# Side-chain swaps in a minibinder against a DUF4926 domain-containing protein

The target was a DUF4926 domain-containing protein from Cyanobacteriota.

Target sequence: MKPELLDVIELLVDIPNFSLRKGEQGTIIEDYEDDIFEVEFANKKGEATAICSIHQDKFIVVWSSKTEQWLNTVLA

Starting binder sequence: DNRFIYTGIAYLILLKDIPKNKRKKIREAIFNLRKKGLRGKELREKFEKDLEILKKEGDLSEEEVKELKEKIDIVLEVLKLAQ

Folding the sequences together gives this model.
């Protein structure tokens, strides 16, 4: 499944430079070339914690903006 | 959890009419303000000042700044739904 703008994603790996851990969720806010996406992560209060460019191999989509449905694809 | 969905909608509204090569600086400006905990009127005022700086530096046109200023209030209302 190809990630798209506004999808909610979940990290499959840690990203130490941005203090992000596997399992953290964020929103795709830009679709770049070469399967790279800009993602903004937030804490439980909705406060922005990190924004970074991430290759699609490092995350899964957990909510599809196209279908507006939560996905149960957790471990591919 | 609708937090992440509303965050995406807010950025879409703000940036959909801005060329992709200019979006990163705008996203970083608003992200940095939000990360500092700024909200509402304070966020709007500082964001608008940042937009004027970006215009002065040649990164945004006068028209792009006007459009972003027109959208910021609704963007902030959508971001409240992400809280």
């Amino acid at each position: 499944m190809k990630p798209e703008l506004l999808d909610v994603i979940e990290l499959l790996v840690d990203i130490p430079n941005f203090s992000l851990r596997k399992g953290e969720q964020g929103t795709i806010i830009e679709d770049y070339e070469d399967d790279i996406f800009e993602v903004e992560f937030a804490n439980k209060k909705g406060e922005a914690t990190a924004i970074c460019s991430i290759h699609q191999d490092k995350f899964i989509v957990v909510w599809s903006s196209k279908t507006e449905q939560w996905l149960n694809t957790v471990l591919a | 959890d609708n937090r992440f969905i509303y965050t995406g909608i807010a950025y879409l509204i703000l940036l959909k009419d801005i060329p992709k090569n200019k979006r990163k600086k705008i996203r970083e400006a608003i992200f940095n303000l939000r990360k500092k905990g700024l909200r509402g009127k304070e966020l709007r005022e500082k964001f608008e000042k940042d937009l004027e700086i970006l215009k002065k530096e040649g990164d945004l046109s006068e028209e792009e700044v006007k459009e972003l200023k027109e959208k910021i209030d609704i963007v902030l209302e959508v971001l409240k739904l992400a809280q």

All structures and binding outcomes described here were predicted by computation, and none was measured.

## 1. Candidate D1V

The binder swap D1V left predicted binding essentially unchanged. D1, in the loop at the binder's N terminus, only grazed target W70, and valine found no lasting partner. Elsewhere, binder F4 lost its packing against target G26, as did binder R34 against target A48. The starting design was retained.

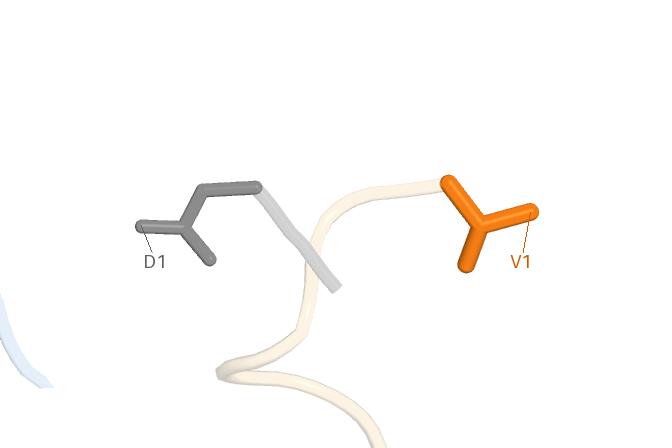
D1V, with the old binder overlaid on the new pose, the old side chain in gray and the new in orange; target residues, blue in the close-ups, are too distant to be drawn here. Only one of the repeated predictions is pictured each time, with dashes for its possible hydrogen bonds; the description keeps to bonds found in a majority of the models.

## 2. Candidate Y11L, R39H

Together, Y11L and R39H made no appreciable difference to computed binding. In helix 1, binder Y11 had rested against target I29 and E40 and hydrogen-bonded to E40, whereas leucine kept only the I29 contact. In a binder loop, the salt bridge from R39 to target E47 disappeared with histidine. These polar interactions therefore seemed dispensable, although the swaps could have offset each other. Neither was adopted.

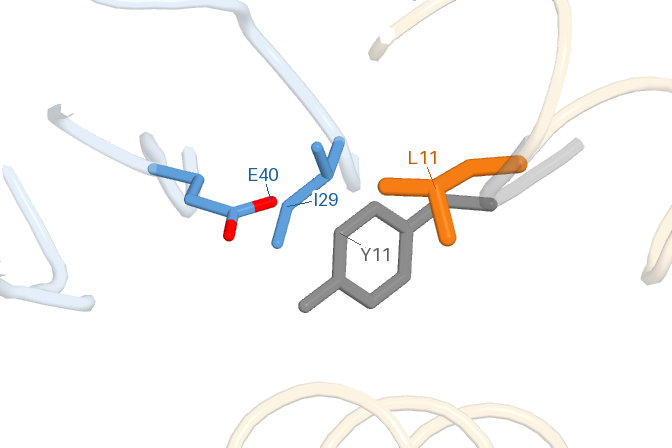
Y11L beside target I29 and E40.

## 3. Candidate F4L, L12Y

The candidate carrying F4L and L12Y outperformed the starting design in silico. Both positions lay in helix 1. Like phenylalanine, leucine at position 4 covered target V8, Q25 and G26 and made a backbone hydrogen bond to target T27, though it did not reach target A42. Tyrosine at position 12 preserved the contact with target L6, and binder K20 lost a hydrogen bond to the backbone of target D31.

The contacts did not explain the gain, and neither swap could be credited alone. Both were carried forward in the best design so far.

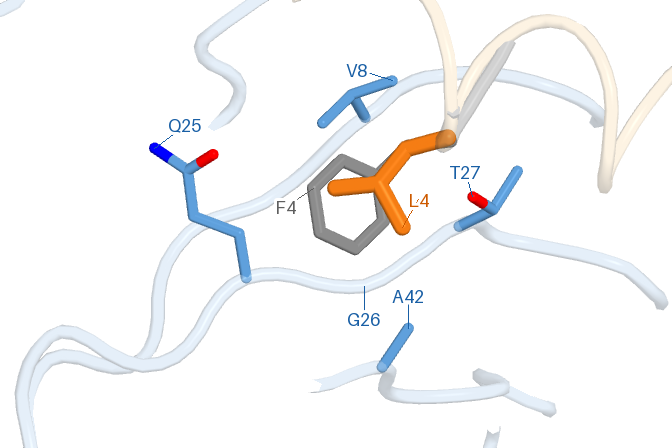
F4L among target V8, Q25, G26, T27 and A42.

## 4. Candidate R23N, K35L

Predicted affinity decreased with the helix 2 swaps R23N and K35L. The salt bridge between binder R23 and target E30 became a hydrogen bond from the shorter, neutral asparagine. Position 35 only skimmed target A48 and T49, whether it held lysine or leucine. Losing the charge pair was the more evident explanation, but a cost from K35L could not be excluded. Both swaps were discarded.

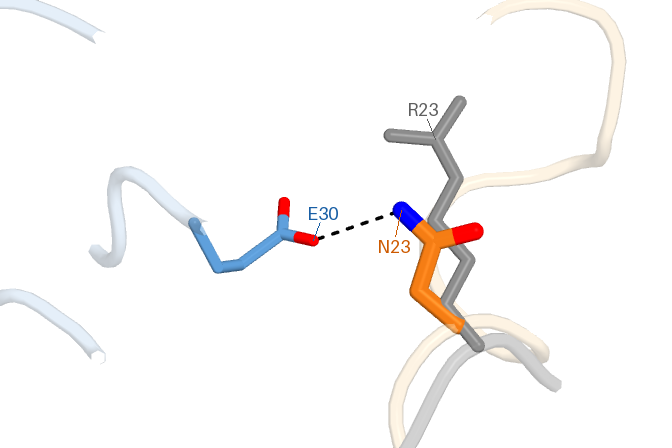
R23N next to target E30.

## 5. Candidate Y11R, F31W

Combining Y11R with F31W produced a large predicted loss. Binder Y11 had engaged target I29 and E40, while binder F31, in helix 2, had lain across target E40, A48, T49, A50 and I51. The candidate could not be placed reliably on the target, so its contacts were unknown. A charge beside target I29, an oversized ring at binder position 31, or both may have been responsible. The best design so far was unchanged.

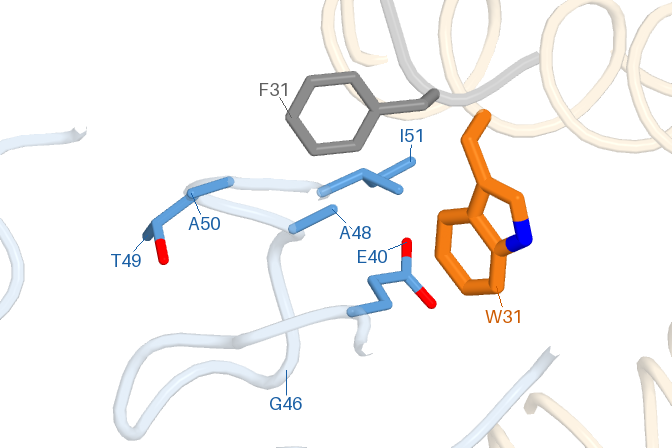
F31W with target E40, G46, A48, T49, A50 and I51.

## 6. Candidate L4N, I5V

The neighbouring helix 1 swaps L4N and I5V were predicted to impair binding. Asparagine retained the contacts with target V8 and G26 and the backbone hydrogen bond to target T27, but lost target Q25. Valine still touched target W63, as isoleucine had. A polar amide at position 4 and a smaller side chain at position 5 could each have reduced hydrophobic burial. Neither swap was kept.

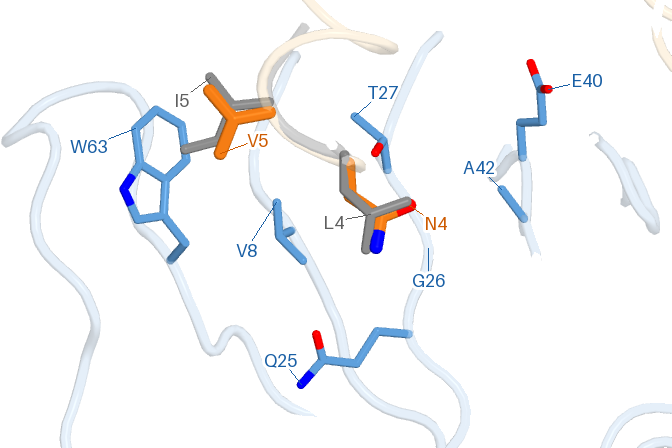
L4N and I5V with target V8, Q25, G26, T27, E40, A42 and W63.

## 7. Candidate L4T, K20N

With L4T and K20N, computed binding went down sharply. No dependable binding arrangement emerged. Binder L4 had covered target V8, Q25 and G26, whereas binder K20, in helix 2, had only brushed target E30 and D31. Threonine is shorter, more polar and less favourable in a helix than leucine, making position 4 a plausible cause. However, K20N also removed a positive charge near acidic target residues. The pair was dropped.

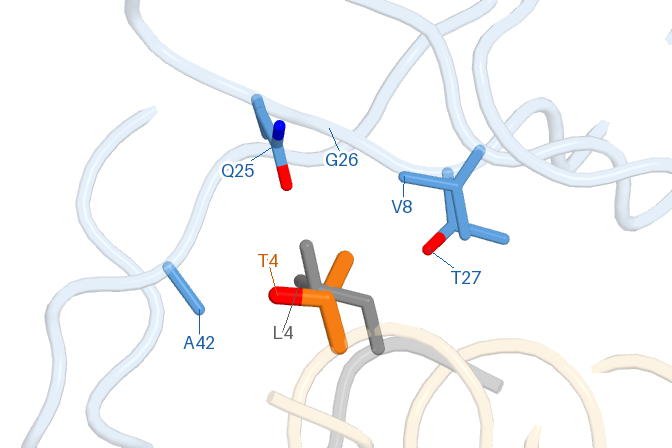
L4T with target V8, Q25, G26, T27 and A42.

## 8. Candidate R34F

The R34F candidate underperformed the best design so far in silico. From helix 2, arginine had formed a salt bridge with target E40 and leaned against target A48, while phenylalanine maintained no contact with the target. The position apparently suited a long, flexible, positive side chain able to reach the carboxylate, a role that a rigid neutral ring could not fill. Binder R34 was retained.

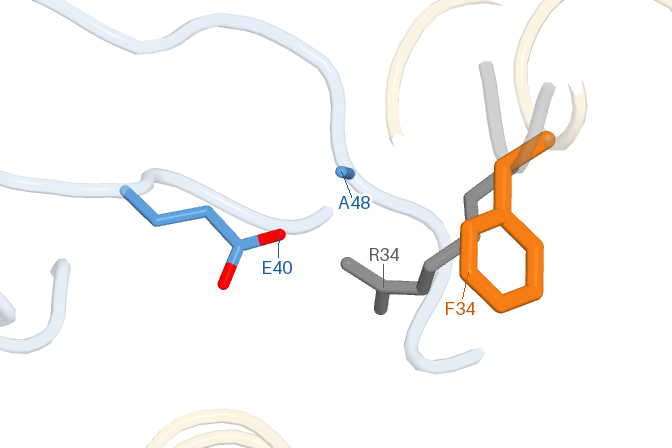
R34F near target E40 and A48.

## 9. Candidate F31K

F31K alone caused a steep decrease in predicted affinity. Phenylalanine had spanned target E40 and the stretch from A48 to I51, but with lysine the binder's placement became uncertain. Much of this patch is nonpolar, so it probably favoured a broad hydrophobic ring over a charged chain, despite the possible attraction to target E40. The swap was rejected.

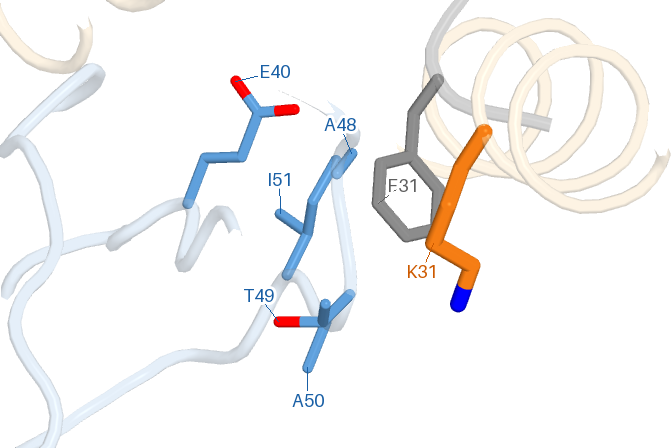
F31K with target E40, A48, T49, A50 and I51.

## 10. Candidate I5L, Y12L

I5L and Y12L together gave a predicted loss. In helix 1, binder I5 had sat against target W63 and binder Y12 against target L6. The new complex was too uncertain for contacts to be assigned. Leucine matches isoleucine in size but branches farther from the backbone, which may have spoiled the fit against the tryptophan. Returning position 12 to its original leucine may also have contributed. Neither swap was carried forward.

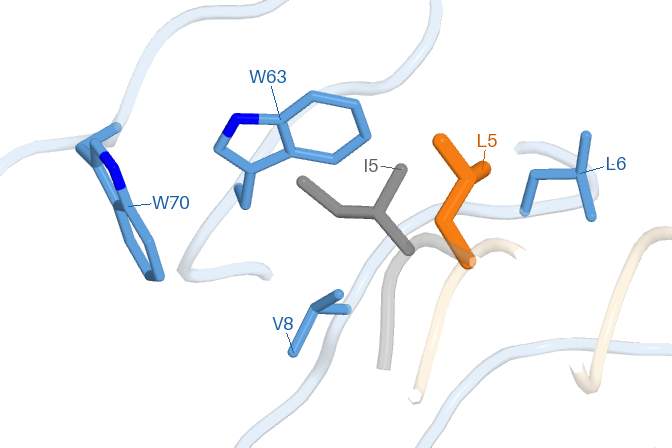
I5L among target L6, V8, W63 and W70.

## 11. Candidate I5L, Y12F

Pairing I5L with Y12F was predicted to impair binding severely. Again, the binder had no trustworthy placement, leaving the fate of its contacts with target W63 and L6 unknown. Keeping an aromatic ring at position 12 was thus insufficient in this combination. The shared I5L swap was a reasonable suspect, but this candidate and the previous one also both lacked the tyrosine hydroxyl. Binder I5 and Y12 stayed.

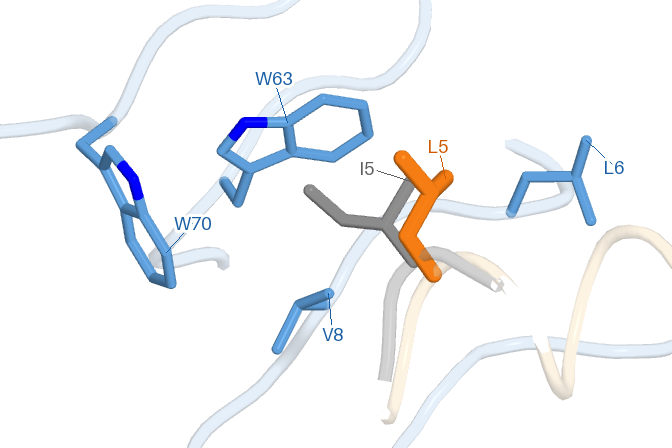
I5L in the candidate that also carried Y12F, with target L6, V8, W63 and W70.

## 12. Candidate Y11K

Computed binding fell substantially with Y11K. Tyrosine had offered a ring to target I29 and a hydrogen bond to target E40, whereas the lysine candidate yielded no reliable complex. Because leucine had been tolerated here in candidate 2, the likely requirement was an uncharged, hydrophobic surface against target I29. The swap was not adopted.

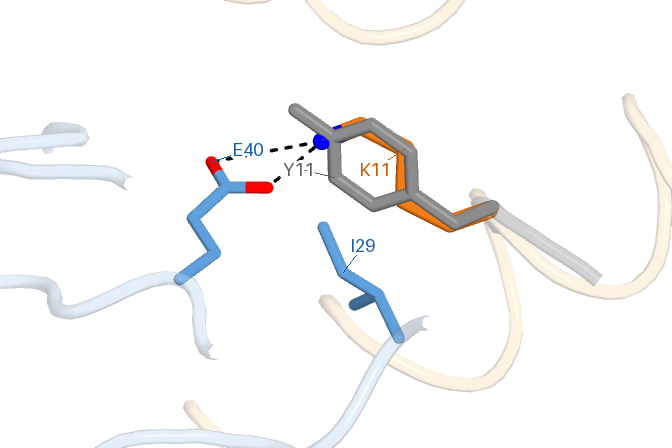
Y11K beside target I29 and E40.

## 13. Candidate R27E, Q83R

The candidate with R27E and Q83R greatly underperformed in silico. Binder R27, in helix 2, had lain along target I29, E30 and I51, forming a salt bridge with E30 and a hydrogen bond with target Y32. The binder's C-terminal Q83 had only marginal contact with target K45 and G46.

The new contacts could not be established, but either swap might have introduced repulsion: glutamate near target E30, or arginine near target K45. Both were set aside.

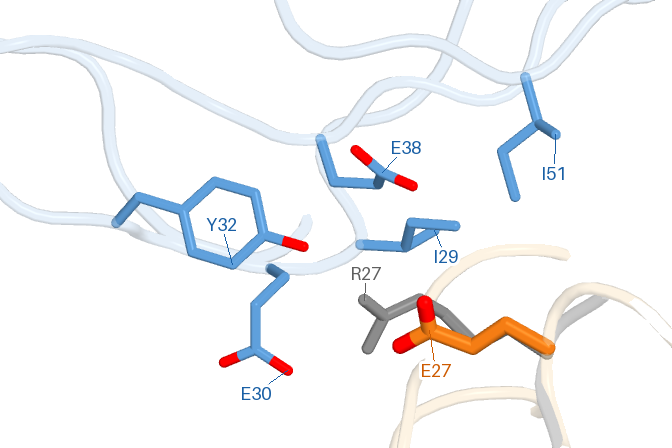
R27E, with the variant overlaid on the earlier design's pose, near target I29, E30, Y32, E38 and I51.

## 14. Candidate T7I

T7I brought a predicted gain. In helix 1, threonine had lightly touched target T27 and E40, and isoleucine extended this loose contact to target A42 and G46. Binder R34 also acquired a hydrogen bond to the backbone of target G46. The larger nonpolar side chain may have filled spare room at the interface or stabilized the helix. This candidate became the best design so far.

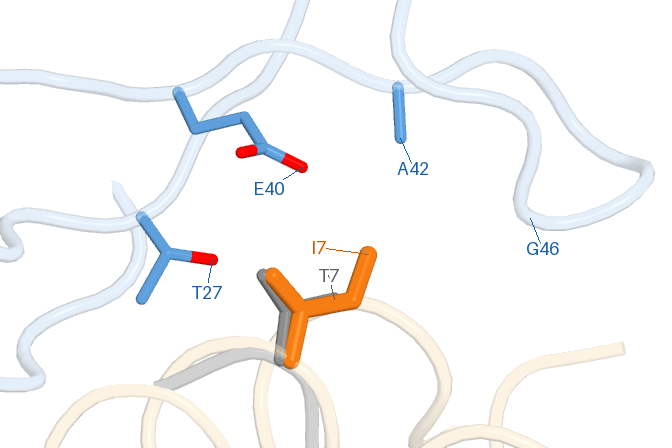
T7I with target T27, E40, A42 and G46.

## 15. Candidate R3Q

Predicted affinity increased with R3Q. Near the start of helix 1, both arginine and glutamine rested against target K44 and hydrogen-bonded to its backbone. Binder L4 and I7 gained packing against target T27, while L4 lost its backbone hydrogen bond to that residue. Glutamine may have helped by preserving the loop contact without holding a positive charge near target K44 and K45. The swap joined the best design so far.

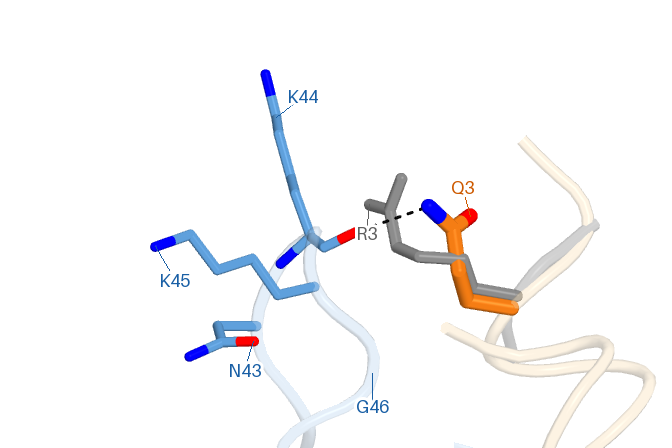
R3Q alongside target N43, K44, K45 and G46.

## 16. Candidate Y11R

On its own, Y11R led to a large predicted loss. Arginine still touched target I29 and formed a salt bridge with target E40, replacing tyrosine's packing and hydrogen bond there. Binder R27 gained a salt bridge to target E38, and binder L4 recovered its backbone hydrogen bond to target T27. However, binder L4 and I7 lost their packing against target T27, as did binder R34 against target A48.

The added polar interactions apparently could not offset poorer packing and the cost of partly burying a charge, consistent with Y11K. Tyrosine was retained.

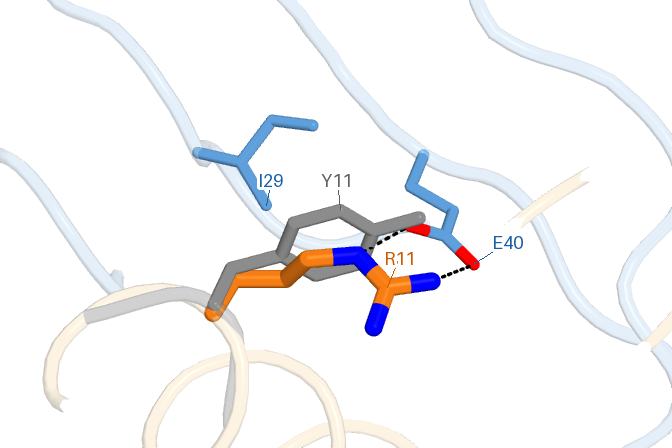
Y11R beside target I29 and E40.

## 17. Candidate R27A, E28Q

Computed binding went up markedly with the helix 2 swaps R27A and E28Q. Alanine gave up arginine's packing against target I29 and E30, its salt bridge to E30 and its hydrogen bond to target Y32, and only grazed target I29 and I51. Position 28, previously without a stable partner, now brushed target I51. Elsewhere, binder K20 formed a salt bridge with target E30, and binder Q3 settled against target G46.

Removing the bulky arginine may have let the binder seat better while K20 took over the charge pair. Neutralizing binder E28 may also have eased repulsion from the acidic target surface. The two effects were not separated, and both swaps were kept.

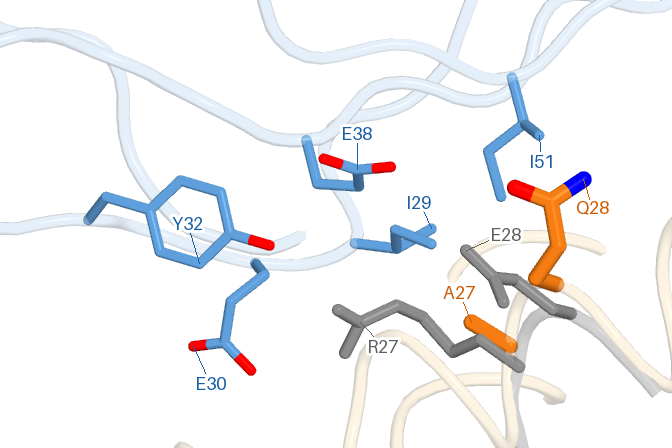
R27A and E28Q with target I29, E30, Y32, E38 and I51.

## Final design

Candidate 17 was the best overall and far outperformed the starting design in silico. It carried R3Q, F4L, T7I, L12Y, R27A and E28Q, and its interface was predicted with confidence.

Final binder sequence: DNQLIYIGIAYYILLKDIPKNKRKKIAQAIFNLRKKGLRGKELREKFEKDLEILKKEGDLSEEEVKELKEKIDIVLEVLKLAQ

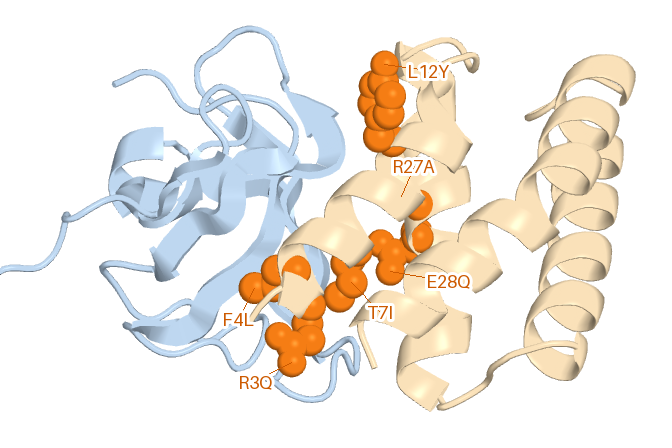
The final complex, with the target in pale blue, the binder in pale orange and side chains that differ from the start as orange spheres.

## What the predictions favoured

On binder helix 1, the predictions favoured a largely hydrophobic face. L4 covered target V8, Q25, G26, T27 and A42, I5 met target W63, and I7 lay against target T27 and G46. Position 11 suited tyrosine, and apparently tolerated leucine, against target I29. At the edges, neutral Q3 bonded to the backbone of target K44, and Y12 rested on target L5.

On binder helix 2, they favoured phenylalanine at position 31, over target E40 and A48 to I51, supported by positive side chains. Binder K20 and R23 paired with target E30, R34 paired with target E40, and K35 bonded to the backbone of target T49. A small residue at position 27 combined with a neutral one at 28 was preferred, although this sacrificed direct contacts.

The clearest changes to avoid, each a predicted loss in isolation, were a positive charge at binder position 11, lysine at 31 and phenylalanine in place of R34. Paired swaps cautioned less firmly against polar residues at position 4, replacement of I5 or Y12, loss of the R23 charge and glutamate at 27. Overall, the modelled target favoured well-fitted nonpolar side chains across its strands, with salt bridges placed where they left that packing intact.